User: The target is an HTH gntR-type domain-containing protein from Streptomyces: MSQQASPRGTFLKIAEVVKAQIESDPAMAELPSAADLMRDHGVSRGVALRVFGALQSDGVAEPVPGGRWRVVREGQREDRRPLAERIADIIADDRLDVGAEFPSASALSVKFGVSRPTVSKALDKLEAAGWLSEGSQGKVRTVRAVPSREERLQR

The starting design is a 65-residue minibinder: SSEEEELYQMFLMRIIKLLEEAESPEEIIEIEEEVLEKVAGNPELVEDALEIFEMFLEEMMEEQQ

Structure prediction before any mutation:
């Protein structure tokens, strides 16, 4: 007797169903919740979250703090993640190991086109999340966690 | 609180992103060990994380056959 699709095939099929719903209903502004997907498709939370990841990678949905994920339509495909997450990508992109020096606030200000105080607030968030060392005046932050190897929660 | 639930979901999403970039079962197991140490006090989160790790390990093992 034949075997069934892998977990990978399952979440991809659900992602296509949700994309079709988005395309067929211009008024749809939010995704189903993870609980909705689990109930409606009989899948685990892990599978439901991978659906969200697939939709985000395709540029058709994005997370909203404190709310359900939002549908993204033409004209809204810019990287709208919080600045801290965009800055954190540097760790993986530049292959920085634990203990490596992280770019200065001035360098990040130039790279991302934002003010130094805005960068400093984002760096404080990364420190609080456990990715960077504590910042101090005139001192370089270092990497405490790498997203492509191991991730540690500090708090 | 609802803030804790949002953080848990964001945390699980970050784990998924890391696992998508893992190149070997050993990397997945290392990530699992680090994460389980951090979430040991929350049985529901532990269960969710374990299911995610099993999913990725199964997928990688199927590709190796």
């Amino acid at each position: 007797m034949s075997q069934q699709a892998s977990p990978r095939g399952t979440f991809l099929k659900i992602a296509e169903v949700v994309k079709a719903q988005i395309e067929s209903d211009p008024a749809m502004a939010e995704l189903p919740s993870a609980a909705d997907l689990m109930r409606d498709h009989g899948v685990s939370r892990g599978v439901a979250l991978r659906v969200f990841g697939a939709l985000q990678s395709d540029g058709v949905a994005e997370p909203v703090p404190g709310g359900r994920w939002r549908v993204v339509r033409e004209g809204q495909r810019e990287d709208r993640r919080p600045l801290a997450e965009r800055i954190a990508d540097i760790i993986a992109d530049d292959r920085l190991d634990v203990g490596a020096e992280f770019p200065s606030a001035s360098a990040l200000s130039v790279k991302f086109g934002v003010s130094r105080p805005t960068v400093s607030k984002a760096l404080d968030k990364l420190e609080a999340a456990g990715w960077l060392s504590e910042g101090s005046q005139g001192k370089v932050r270092t990497v405490r966690a790498v997203p492509s190897r191991e991730e540690r929660l500090q708090r | 609180s609802s803030e804790e639930e949002e953080l848990y979901q964001m945390f699980l999403m970050r784990i998924i992103k890391l696992l998508e970039e893992a190149e070997s079962p050993e990397e997945i197991i290392e990530i699992e060990e680090e994460v389980l140490e951090k979430v040991a006090g929350n049985p529901e989160l532990v269960e969710d994380a374990l299911e995610i790790f099993e999913m990725f390990l199964e997928e990688m093992m199927e590709e190796q056959q």

How does it sit?

Expert: Its first and third helices meet the target. Binder L12, M13 and I16 gather around target L49, while M55 lies against target P7, G46, V47 and R50. Acidic binder residues pair with target R8, R45 and R50. All structures and outcomes here are computed, with each effect judged from a predicted interface and none measured.

User: What happens with L to P at position 18 and E to A at position 59 of the binder?

Expert: L18 has no stable target contact, while E59 engages target R8 and salt-bridges to R50. The modelled interface deteriorates sharply, leaving no reliable pose. Proline may disrupt the first helix, and alanine cannot pair with arginine; either could be responsible.

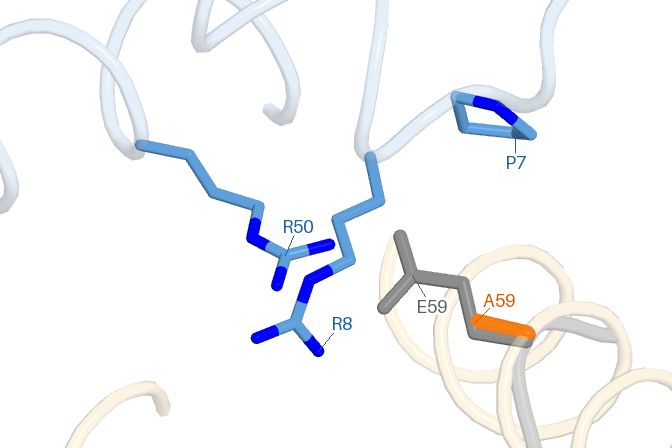
E to A at position 59, overlaid on the earlier pose, with the old side chain gray, the new orange, and target P7, R8 and R50 blue. In every panel, a dashed line is a polar contact in that particular model; only those that persist from model to model count as bonds in the text.

User: And F to M at position 11 with E to D at position 34?

Expert: Neither original residue holds onto the target. The pair is predicted to be tolerated, and the starting design remains the current lead. These conservative replacements make no lasting contacts either.

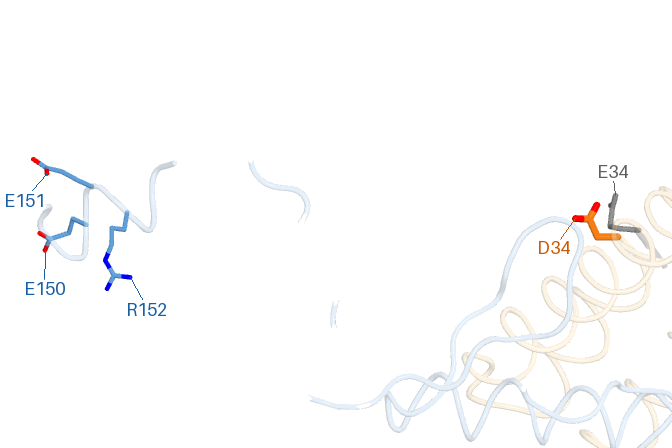
E to D at position 34, with target E150, E151 and R152.

User: What about R to D at position 14 and E to Y at position 59?

Expert: R14 lacks a regular partner; E59 meets target R8 and R50. This mutant is a far poorer predicted binder, with uncertain placement. Losing the acid at 59 again is a plausible cause, though the charge reversal at 14 may contribute.

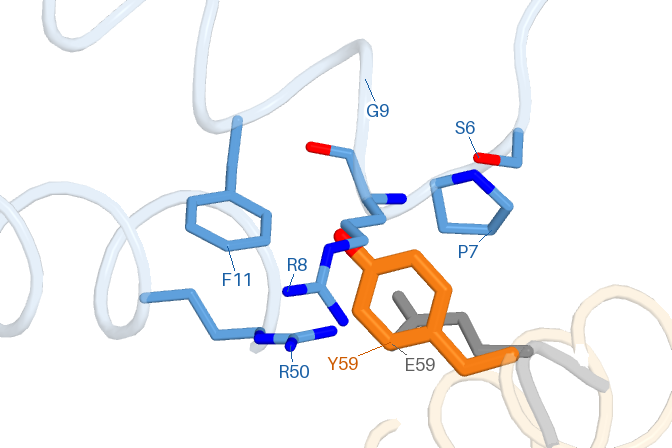
E to Y at position 59, overlaid on the earlier pose, near target R8, F11 and R50.

User: How about E to A at position 21 with M to D at position 55?

Expert: E21 has no consistent contact, whereas M55 rests on target P7, G46, V47 and R50. The modelled interface holds about level, so neither replacement is kept. D55 retains only P7, and the contacts don't explain why this costs so little.

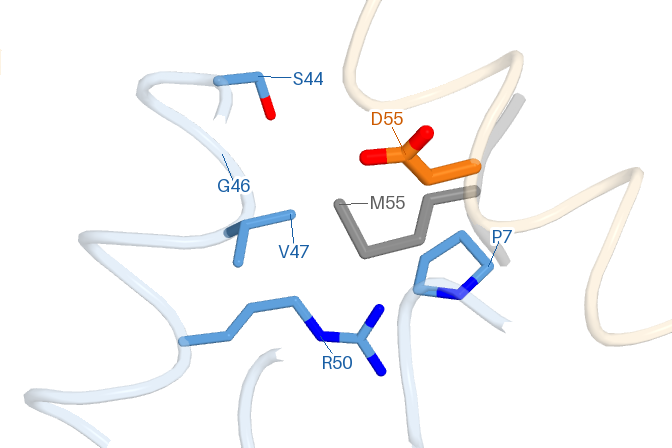
M to D at position 55, with target P7, G46, V47 and R50.

User: What of E to A at position 6 and L to A at position 18?

Expert: E6 touches target P65 and hydrogen-bonds to the G66 backbone; L18 has no partner. Predicted binding is essentially unchanged, and the current lead stays. The pose shifts and A6 rests against G66, suggesting that the hydrogen bond is dispensable.

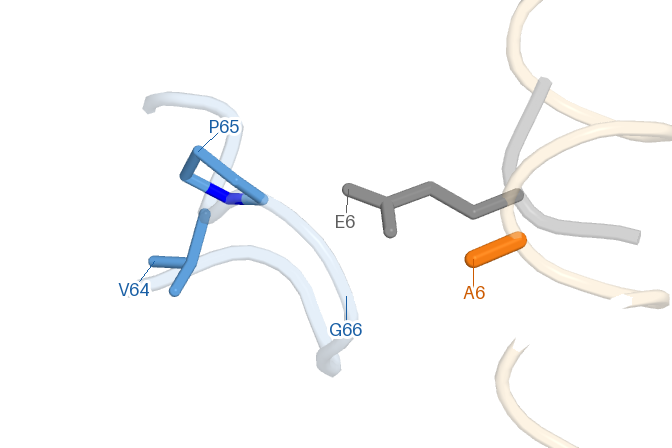
E to A at position 6, beside target V64, P65 and G66.

User: And E to I at position 6 with L to T at position 12?

Expert: E6 meets that same target loop, and L12 lies against target R45 and L49. The pair is predicted to be severely damaging, with no dependable pose. Threonine may cover L49 poorly, and both new residues are beta-branched, which can be less favorable in helices. Their effects cannot be separated.

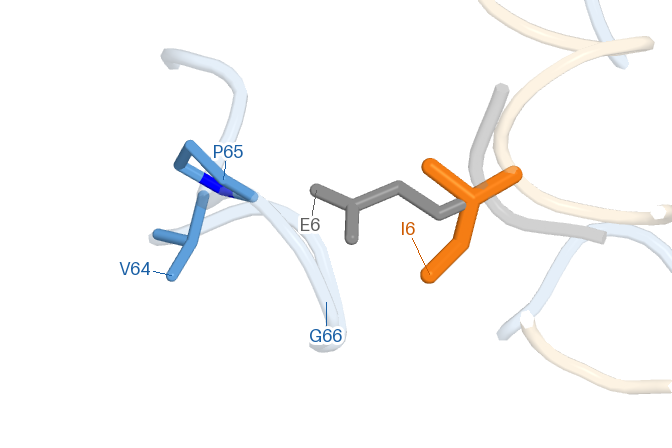
E to I at position 6, beside target V64, P65 and G66.

User: What about E to Y at position 44 and E to D at position 59?

Expert: E44 salt-bridges to target R45, and E59 engages R8 and R50. The modelled interface improves, making this the current lead. D59 still touches R8 and pairs with R50, but loses the R8 backbone hydrogen bond. Y44 makes no steady contact, and binder E5 also releases R45. Binder K17 and E20 gain hydrogen bonds to target S57, and E6 packs against G66. These added contacts may explain the gain, though neither replacement can be credited alone.

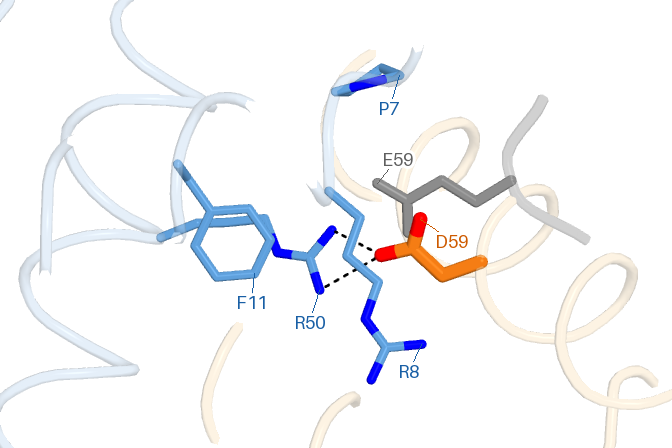
E to D at position 59, with target P7, R8, F11 and R50.

User: How do V to G at position 35 and L to M at position 36 fare?

Expert: Both sit in the second helix without lasting target contacts. This mutant is a better predicted binder and becomes the current lead. Neither new residue engages the target, but binder D48 regains packing against target R45, perhaps through a small adjustment of the helices.

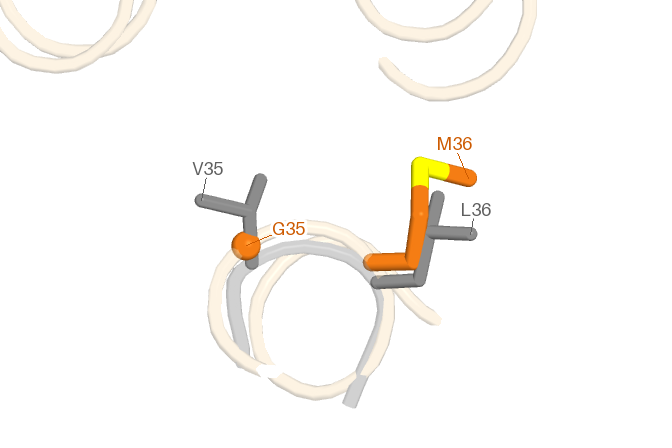
V to G at position 35 and L to M at position 36, with the old binder overlaid on the new pose.

User: And Y to E at position 8?

Expert: Y8, in the first helix, has no persistent target contact. The replacement brings a predicted gain and joins the current lead. E8 forms a salt bridge with target R45, so complementary charge is the likely reason.

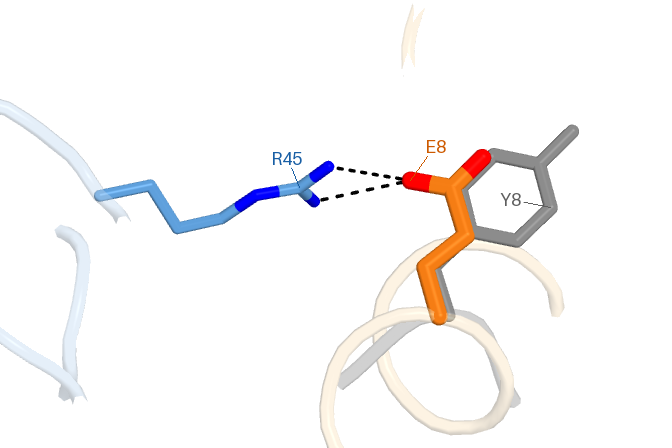
Y to E at position 8, with target R45.

User: What about E to R at position 33 with D to E at position 48?

Expert: E33 has no partner, while D48 packs and pairs with target R45. The predicted effect is neutral, and the current lead stands. E48 keeps the salt bridge without the packing, and binder K17 loses a hydrogen bond to the target G53 backbone. Either acid seems adequate at 48.

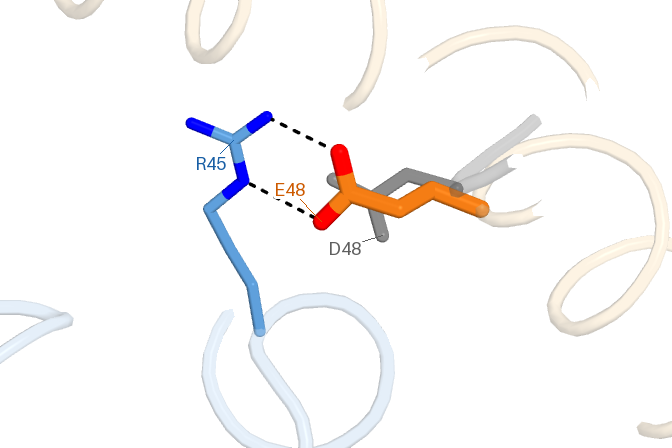
D to E at position 48, with target R45.

User: What does M to D at position 55 do alone?

Expert: M55 still covers target P7, G46, V47 and R50. The replacement is predicted to impair binding. D55 only grazes V47 and R50, although binder D59 gains a hydrogen bond to the target R8 backbone. Lost packing probably matters, but the earlier neutral pairing suggests that the cost depends on the surrounding sequence.

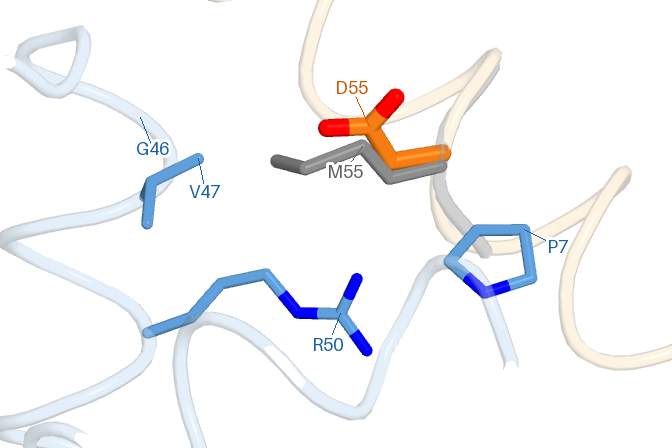
M to D at position 55, with target P7, G46, V47 and R50.

User: And I to E at position 29 with M to N at position 60?

Expert: Neither I29 nor M60 makes sustained target contact. The result is a predicted loss. The new residues make none either, so contacts offer no explanation; polar side chains might weaken the binder's own packing.

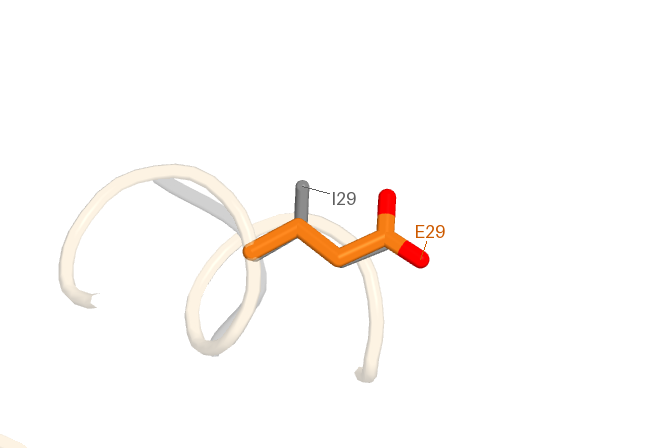
I to E at position 29, with no target residue close enough to show.

User: What about K to A at position 17?

Expert: K17 hydrogen-bonds to target S57 and the G53 backbone. The modelled interface deteriorates. A17 keeps neither bond and the pose shifts, suggesting that lysine's long polar side chain anchors this edge.

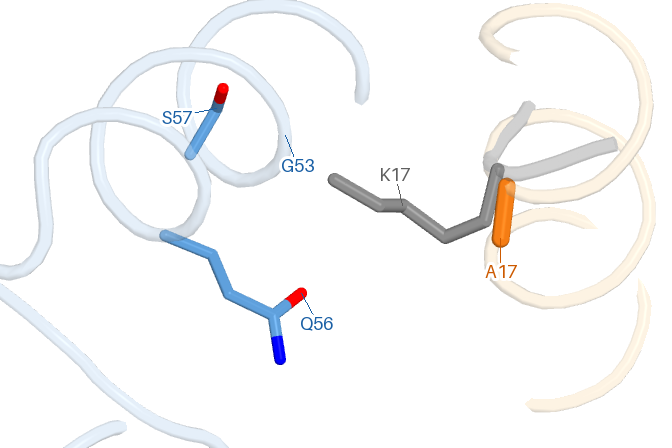
K to A at position 17, near target G53, Q56 and S57.

User: How about E to S at position 51 and M to F at position 55?

Expert: In the current lead, E51 hydrogen-bonds to target S44, and M55 covers the patch around V47. A large predicted loss follows, with no trustworthy pose. Rigid phenylalanine may fit badly, or serine may fall short of S44; the pair leaves this unresolved.

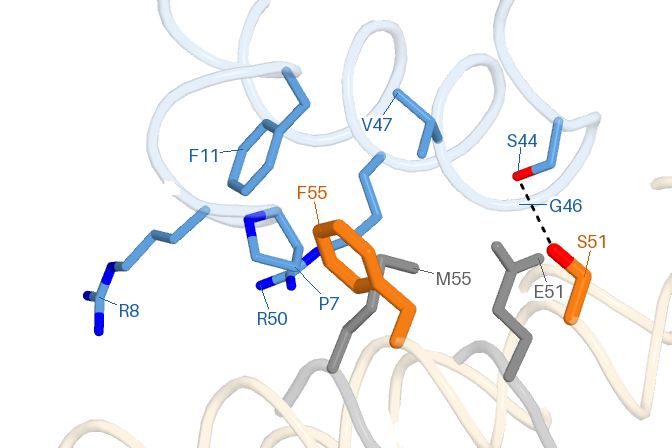
E to S at position 51 and M to F at position 55, with target P7, S44, G46, V47 and R50.

User: And M to N at position 60 by itself?

Expert: M60, in the third helix, has no regular target partner. This mutant is a poorer predicted binder. N60 has none either, so the effect is presumably indirect, perhaps through helix stability. It could account for the earlier loss alongside position 29.

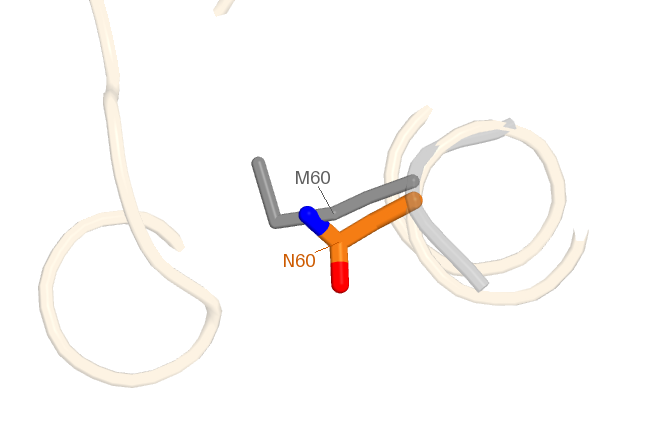
M to N at position 60, with the old binder overlaid on the new pose.

User: What about E to N at position 20 with M to D at position 55?

Expert: E20 hydrogen-bonds to target S57, and M55 spans P7, G46, V47 and R50. The pair is predicted to be highly damaging. The pose shifts, N20 loses S57, D55 keeps only P7, and binder K17 releases G53 and S57. The loss exceeds that of D55 alone, suggesting that E20 helps secure the interface.

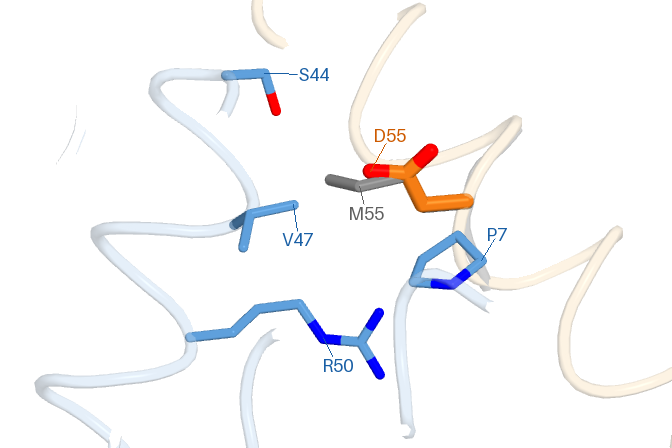
M to D at position 55, with the old binder overlaid on the new pose, near target P7, S44, V47 and R50.

User: Which design comes out best, and what does this target want?

Expert: The best carries E8, G35, M36, Y44 and D59. It is a far better predicted binder than the start, with a confidently modelled interface: SSEEEELEQMFLMRIIKLLEEAESPEEIIEIEEEGMEKVAGNPYLVEDALEIFEMFLEDMMEEQQ

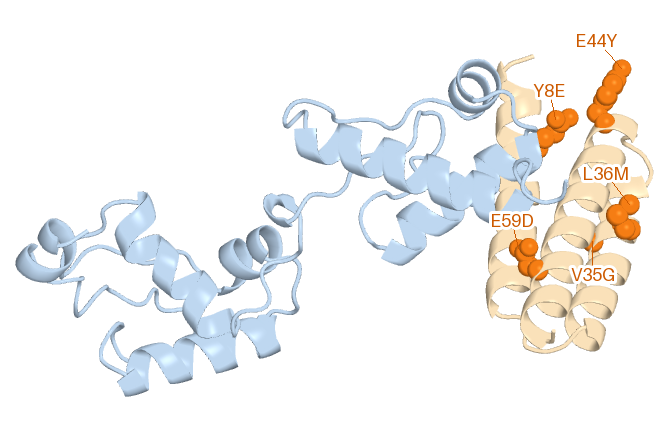
The final complex, with the target pale blue, the binder pale orange, and side chains differing from the start as orange spheres.

The predictions favor a hydrophobic center with charged and polar edges. Binder L12, M13 and I16 cover target L49, with M13 also reaching F52 and W69, though none was changed in isolation. Flexible, nonpolar M55 suits the patch around target P7 and V47.

Acids at binder positions 8 and 48 complement target R45, and one at 59 pairs with R50. Long polar K17 and E20 hold the edge at target S57.

The predictions argue against shortening K17, putting aspartate at 55, or putting asparagine at 60 despite its lack of target contact. Proline at 18, isoleucine at 6, threonine at 12, phenylalanine at 55 and removing the acid at 59 also warrant caution, although each appears only alongside another replacement.